Engineer: The target is a DUF4352 domain-containing protein from an uncultured Acetatifactor species.

Target sequence: MKIPRSYEEPQEETKDKYHVGDTWENKTLRMTYTSCYEFTEYNQYNAPADGNKIICAEFEFENIGSSDTTVMYTDFHGYADGYEVNQSYAPDGTGMDFSVKMSAGRKGTGKVAFEVPEGAQEIEIEFSPNFWTSENVIFVYE

Starting nanobody, numbered sequentially along the chain: QVQLVESGGGLVQAEGSLRLSCLVSGDTEGILEMGWYRQAPGKQREFVARISKSGSTAYADSVRGRFTISKDNSKKTLYLQMGSLQPEDTAVYYCRLLSFGVYWGQGTQVTVSS

The two are predicted to dock like this:
Amino acid sequence: MKIPRSYEEPQEETKDKYHVGDTWENKTLRMTYTSCYEFTEYNQYNAPADGNKIICAEFEFENIGSSDTTVMYTDFHGYADGYEVNQSYAPDGTGMDFSVKMSAGRKGTGKVAFEVPEGAQEIEIEFSPNFWTSENVIFVYE
Amino acid sequence: QVQLVESGGGLVQAEGSLRLSCLVSGDTEGILEMGWYRQAPGKQREFVARISKSGSTAYADSVRGRFTISKDNSKKTLYLQMGSLQPEDTAVYYCRLLSFGVYWGQGTQVTVSS
Repeated sequence: MKIPRSYEEPQEETKDKYHVGDTWENKTLRMTYTSCYEFTEYNQYNAPADGNKIICAEFEFENIGSSDTTVMYTDFHGYADGYEVNQSYAPDGTGMDFSVKMSAGRKGTGKVAFEVPEGAQEIEIEFSPNFWTSENVIFVYE
Repeated sequence: QVQLVESGGGLVQAEGSLRLSCLVSGDTEGILEMGWYRQAPGKQREFVARISKSGSTAYADSVRGRFTISKDNSKKTLYLQMGSLQPEDTAVYYCRLLSFGVYWGQGTQVTVSS
């Protein structure tokens, strides 16, 4: 017989983690994590540092609120094994350039890229949905 | 509709400290960034500090190491902690909010005496 968790222990705060295909939303923004992959189409002028690789994540956004909104690459932070990593700029415009402005009911897409150690085991992408909250959204690279 | 109300300005001796506050009310769902700017008499308004949704900060070179920008999410208040104040920090300090548009507060006067 399983004992429901609410009977015996006050809950430790845990954050849901989102995987490719998952959708997150709040009152104003809906966000689908559409894909993630390693970017390998760089050349000698934009290659990652030795021992690193470039990973990309792609998202679809929808403004489900009543006011204009913007999602920018600066709303995202990457982590490899708990350490923050730098965003990367890929030659195809992946990463550091995107800004998605959406009036009410409109949609957009964006890509973010990060330079991470080749051997990183746990890579996460963190999105900040609202200025007045510490509850960030975590997307798993896998 | 967004309203920004600055407070915490005043007269302070050189090497002193002040903390400025900017209370935000109204529709705050689309905020991308907030910051502090200042304008001394006869000068153009200049950047002081900013903070993004993710908590990333940036500072003007003239205040780096002396000023700290922060926010209190529950109180919807932006802060500027100003330390080691010098007479050249004398200015009206403005709270700035970036969303789909740009909004400014009324300003609060900071005067640093020698």

Analyst: All structures and binding changes here are computed predictions, not measurements.

Engineer: Is E29F, in the binder's CDR1, harmful or helpful to the complex?

Analyst: Harmful, the prediction says. E29 lies against target T28 and hydrogen-bonds to target N130. Phenylalanine cannot make that bond, which may matter, but the variant's placement is too uncertain to read new contacts.

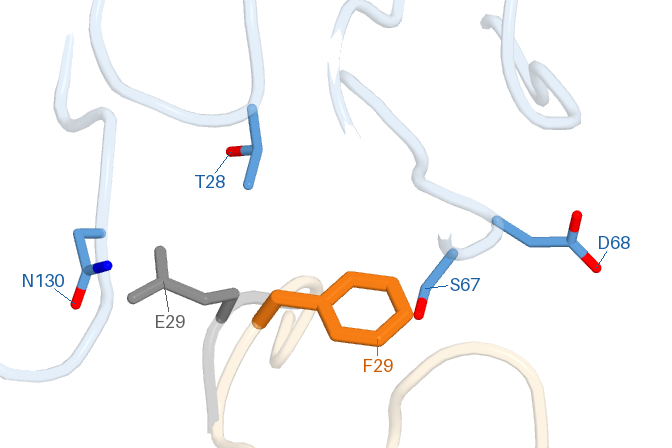
E29F overlaid on the template's pose near target T28 and N130, with the old side chain gray, the new one orange and target residues blue. These views use one predicted model apiece and draw its polar contacts as dashes; the text goes by what most predictions agree on, which may be fewer bonds.

Engineer: Tighter or looser binding after S52T, in CDR2?

Analyst: Neither, as modelled. Serine and threonine both just graze target F131, so the added methyl seems to find little to do.

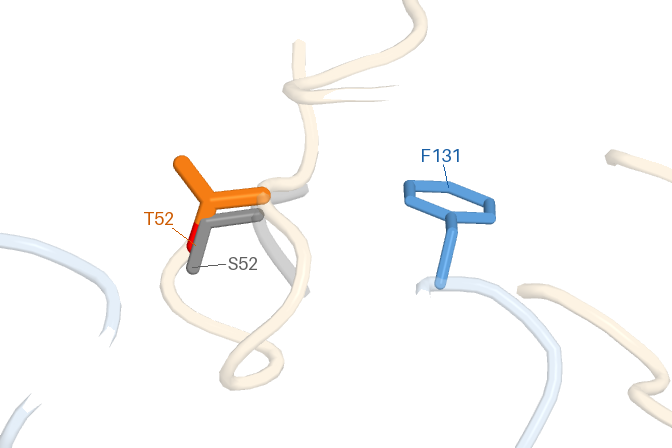
S52T beside target F131.

Engineer: Judge S56F, also in CDR2: does binding drop?

Analyst: No, it is predicted to hold steady. The ring only brushes target H77, as the serine does. Binder F100 picks up a contact with target T69, without evident benefit.

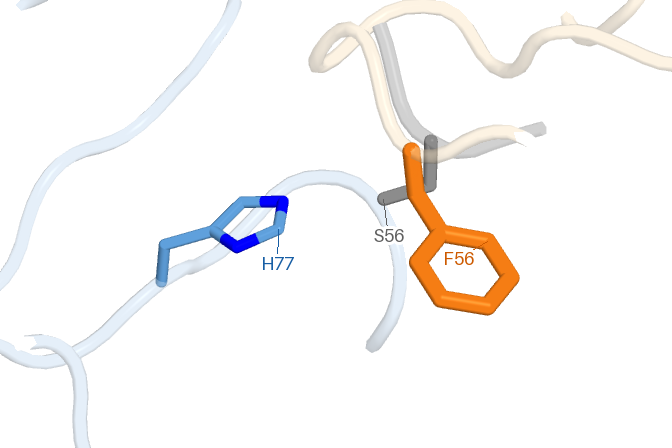
S56F beside target H77.

Engineer: What would you expect from E29R with E33M, both in CDR1?

Analyst: Probably weaker binding, and no reliable pose emerges. E29R reverses the charge that faces target N130, while E33 only skims target F131. Position 29 is the likelier cause, though the pairing leaves that open.

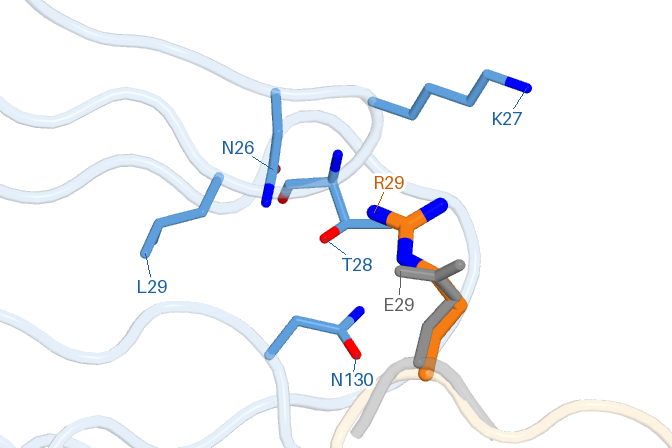
E29R overlaid on the template's pose near target K27, T28 and N130.

Engineer: Does F100A, in CDR3, improve, impair or maintain binding?

Analyst: It likely maintains it. F100 rests against target D68, and alanine keeps no lasting contact. An aromatic ring is a poor partner for a carboxylate, so there may be little to lose.

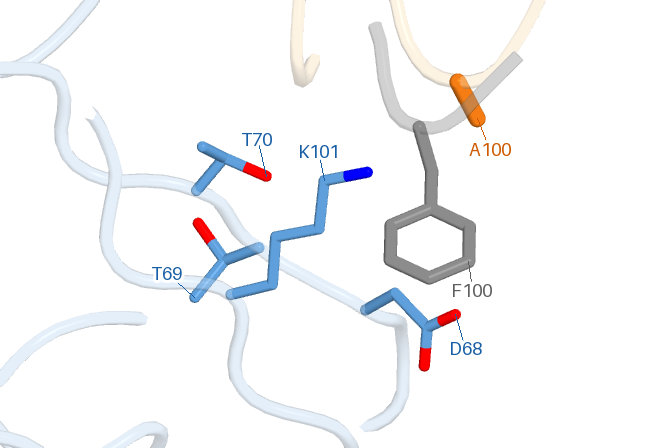
F100A near target D68 and T69.

Engineer: Do T28S in CDR1 and K53A in CDR2 improve recognition of the target?

Analyst: No, predicted recognition worsens, and the pose becomes uncertain. Binder T28 hardly reaches target W132, but K53 forms a salt bridge with target D75 and lies along N130 and F131. Alanine has neither the charge nor the reach, so I suspect that edit more.

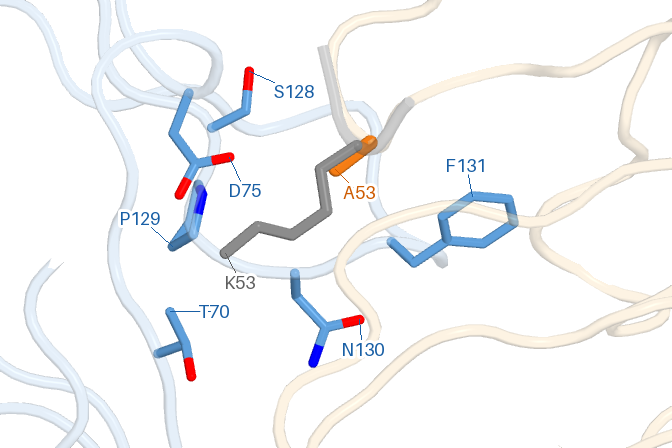
K53A overlaid on the template's pose near target D75, N130 and F131.

Engineer: Is E29L harmful or helpful?

Analyst: Predicted to be harmful, with no dependable pose. Leucine is near glutamate's size but cannot hydrogen-bond to target N130. Together with the phenylalanine and arginine variants, this suggests the template benefits from a hydrogen-bond acceptor or negative charge here.

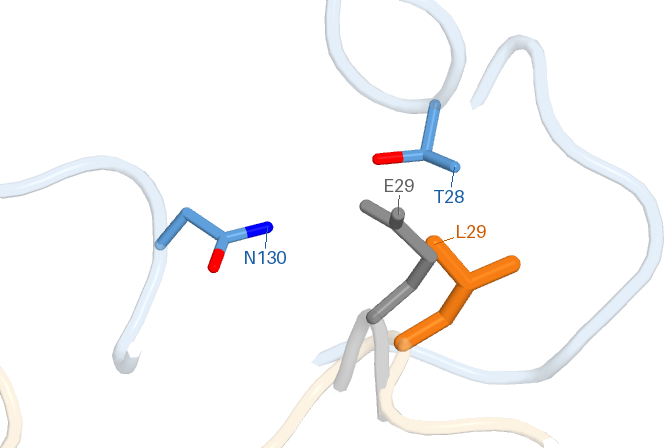
E29L overlaid on the template's pose near target T28 and N130.

Engineer: Tighter or looser after S52I with F100N?

Analyst: Tighter, by prediction, and this variant becomes the template. I52 lightly touches target T74 as well as F131, while N100 gives up the ring's contact with target D68. Extra hydrophobic surface at 52 could help, but these faint changes don't really explain the gain, and neither edit is isolated.

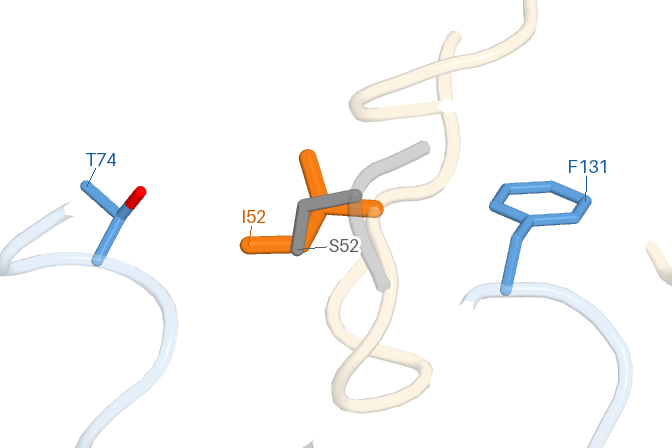
S52I near target T74 and F131.

Engineer: Judge I31W in CDR1 with K53G: does binding drop?

Analyst: Yes, predicted binding drops sharply, leaving no trustworthy pose. I31 sits against target F131 and W132, where tryptophan may be too bulky. Glycine removes the salt bridge to target D75 and loosens the backbone. Either edit could be responsible.

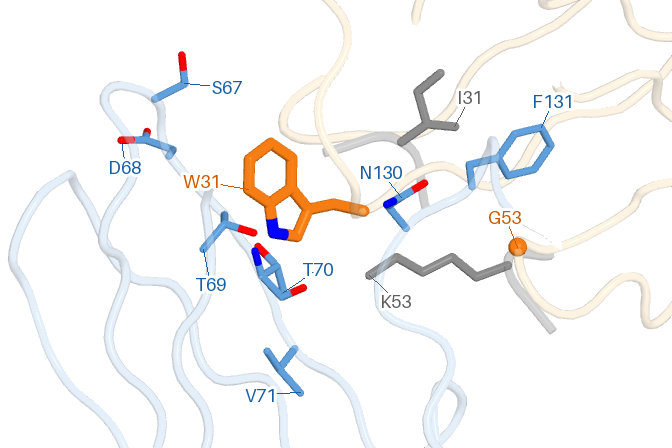
K53G and I31W overlaid on the template's pose near target T70, N130 and F131.

Engineer: What should I51T with S54F, both in CDR2, do to binding?

Analyst: Probably weaken it. In the template, I51 offers a hydrophobic surface to target F131, and S54 hydrogen-bonds to target H77. The edits make the first smaller and more polar and remove the second's hydroxyl. With the new pose uncertain, I cannot divide the blame.

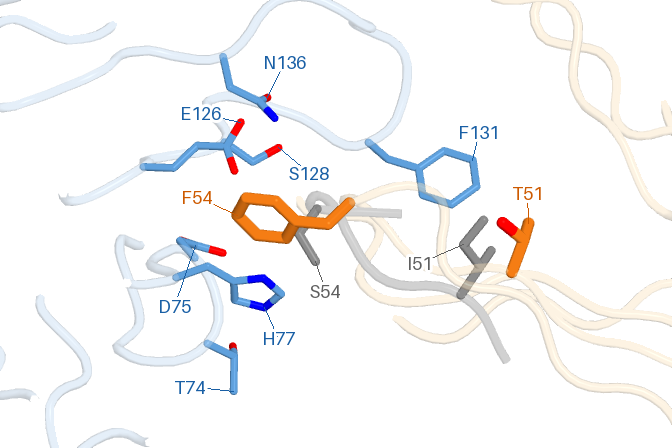
S54F and I51T near target H77 and F131.

Engineer: Estimate whether E33A with S54I improves, impairs or maintains binding.

Analyst: It likely impairs it, and the placement is again unreliable. E33 has only marginal contact with target F131, while isoleucine at 54 cannot keep the bond to target H77. Both variants lacking that serine fare worse, which points to its hydroxyl or small size, although each carries a second edit.

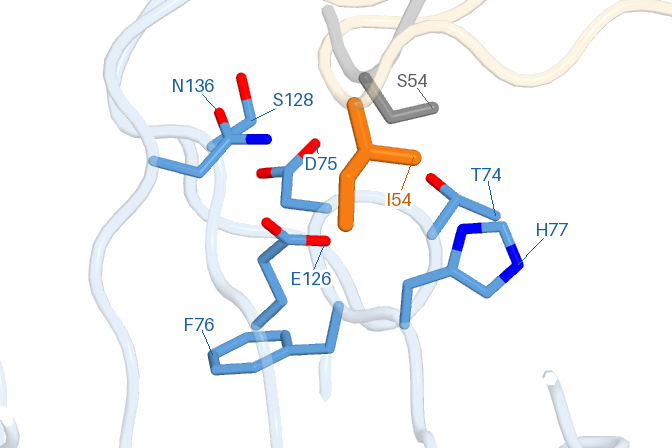
S54I near target D75 and H77.

Engineer: Does L32Q, in CDR1, improve recognition?

Analyst: No, modelled recognition is essentially unaffected. Leucine nestles against target T70 and M72, whereas glutamine only skims them and F131. The position apparently tolerates a polar side chain.

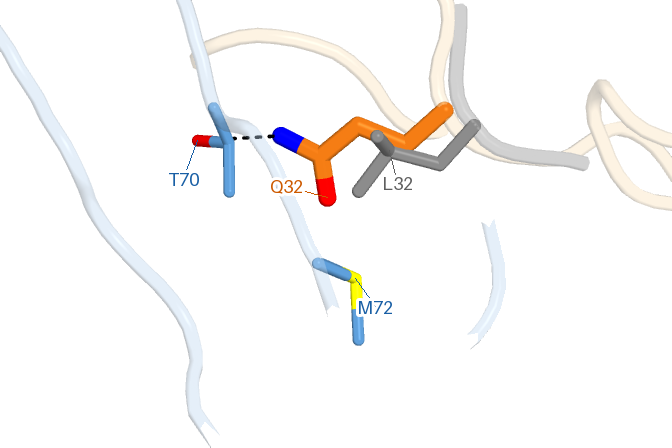
L32Q near target T70 and M72.

Engineer: Is I31V harmful or helpful?

Analyst: Helpful, in the prediction, so it joins the template. Valine keeps the contact with target F131 but loses W132, and binder K71 also comes off that ring. Meanwhile, the backbone of binder T28 gains a hydrogen bond to W132. The shorter side chain may let CDR1 settle more favorably around the tryptophan.

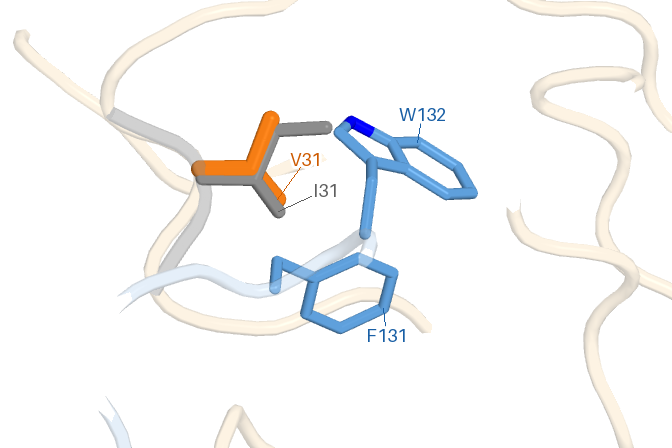
I31V beside target F131 and W132.

Engineer: Tighter or looser after L32P?

Analyst: Much looser, as computed. L32 now rests on target T70, and proline contacts M72 instead. Binder T28 trades its backbone bond to target W132 for one through its side chain, and binder D27 bonds to target S67. Since glutamine is tolerated here, proline's rigid backbone and missing amide hydrogen probably distort CDR1.

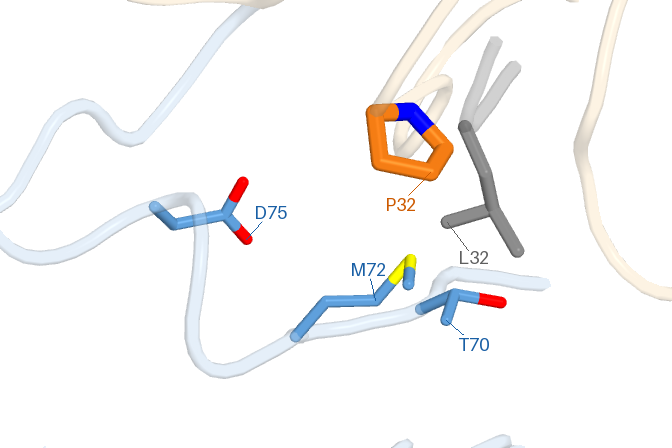
L32P near target T70, M72 and D75.

Engineer: Judge L32H with K53R: does binding drop?

Analyst: No, predicted binding climbs substantially, and both edits enter the template. Where leucine simply leans on target T70, H32 contacts T70 and M72 and hydrogen-bonds to both D75 and the T70 backbone, which K53 bonds to in the previous template.

R53 retains the D75 salt bridge and the contacts with N130 and F131. It also reaches target S128 and P129, bonding to the P129 backbone. Elsewhere, binder L98 meets target M72, and binder N73 leaves target T133. Histidine and arginine combine flat surfaces with hydrogen-bonding groups, which plausibly suits this partly polar patch, but their separate contributions are unknown.

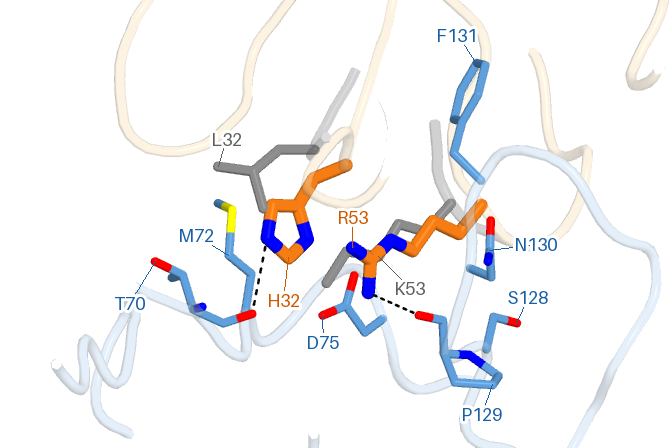
K53R and L32H among target T70, M72, D75, P129 and F131.

Engineer: What would you expect T28S with V31A to do?

Analyst: Probably nothing much. A31 still contacts target F131, and S28 bonds to target W132 through its side chain in place of the backbone bond. Binder R53 adds a bond to the target S128 backbone, and binder N100 touches target D68, with no net gain predicted. This tolerance of serine also supports K53A as the cause of the earlier loss, albeit on another template.

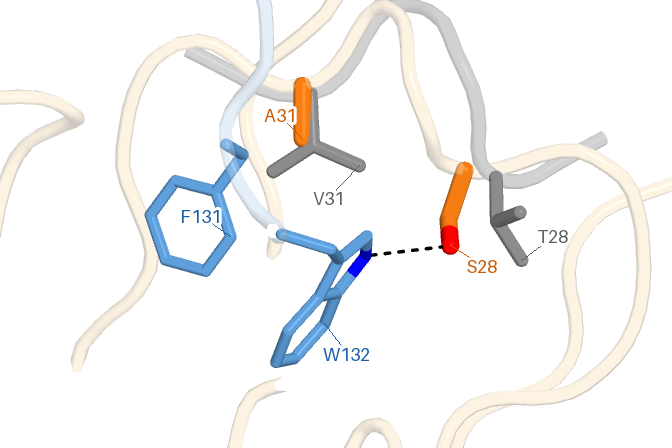
V31A and T28S beside target F131 and W132.

Engineer: Does I52P improve, impair or maintain binding?

Analyst: It likely impairs it. Both residues only graze target T74, H77 and F131, and binder S56 even gains a hydrogen bond to target E84. The contacts don't explain the loss, though proline may strain the loop carrying R53 and S54.

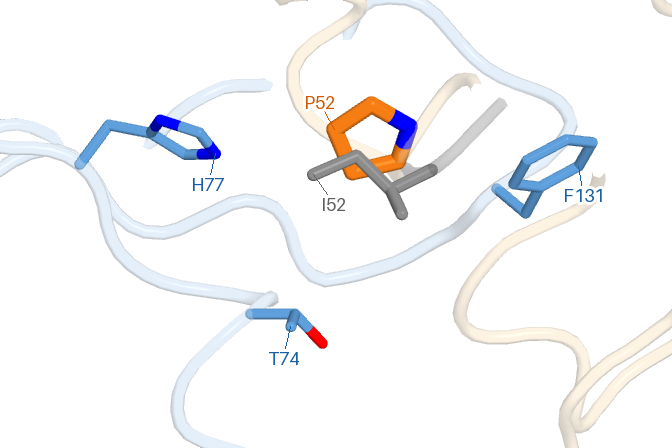
I52P near target T74, H77 and F131.

Engineer: Which design comes out best overall?

Analyst: The template carrying I31V, L32H, S52I, K53R and F100N. It is predicted to bind far better than the start, with a confidently modelled interface.

Final sequence: QVQLVESGGGLVQAEGSLRLSCLVSGDTEGVHEMGWYRQAPGKQREFVARIIRSGSTAYADSVRGRFTISKDNSKKTLYLQMGSLQPEDTAVYYCRLLSNGVYWGQGTQVTVSS

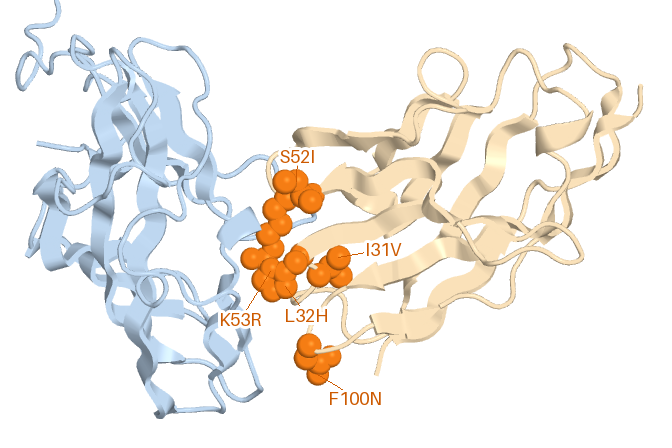
The final complex, with the target pale blue, the binder pale orange and side chains that differ from the start as orange spheres.

Engineer: So what does this target want from a binder?

Analyst: The predictions favor enclosing its aromatic loop residues, F131 and W132. Binder V31, M34 and I51 supply hydrophobic contact to F131, and framework K71 lies against it and bonds to its backbone. W132 meets binder M34, the T28 backbone and framework V24, N73 and K76. Position 31 does best small, with valine or, alongside S28, alanine.

Next to this, the predictions favor polar partners: histidine at 32 paired with arginine at 53, both engaging target D75 and nearby backbone, and serine at 54 for target H77. CDR3 seems to contribute little beyond L98 against target M72, and positions 56 and 100 tolerate very different sizes.

They disfavor proline at 32 or 52, and variants that strip the long positive side chain from 53 or put a large hydrophobic one at 54. Tryptophan at 31 and threonine at 51 are suspect, though seen only in pairs. Glutamate also looks the safer choice at 29, since every replacement fares worse on the starting design, even though it is not among the final design's main contacts.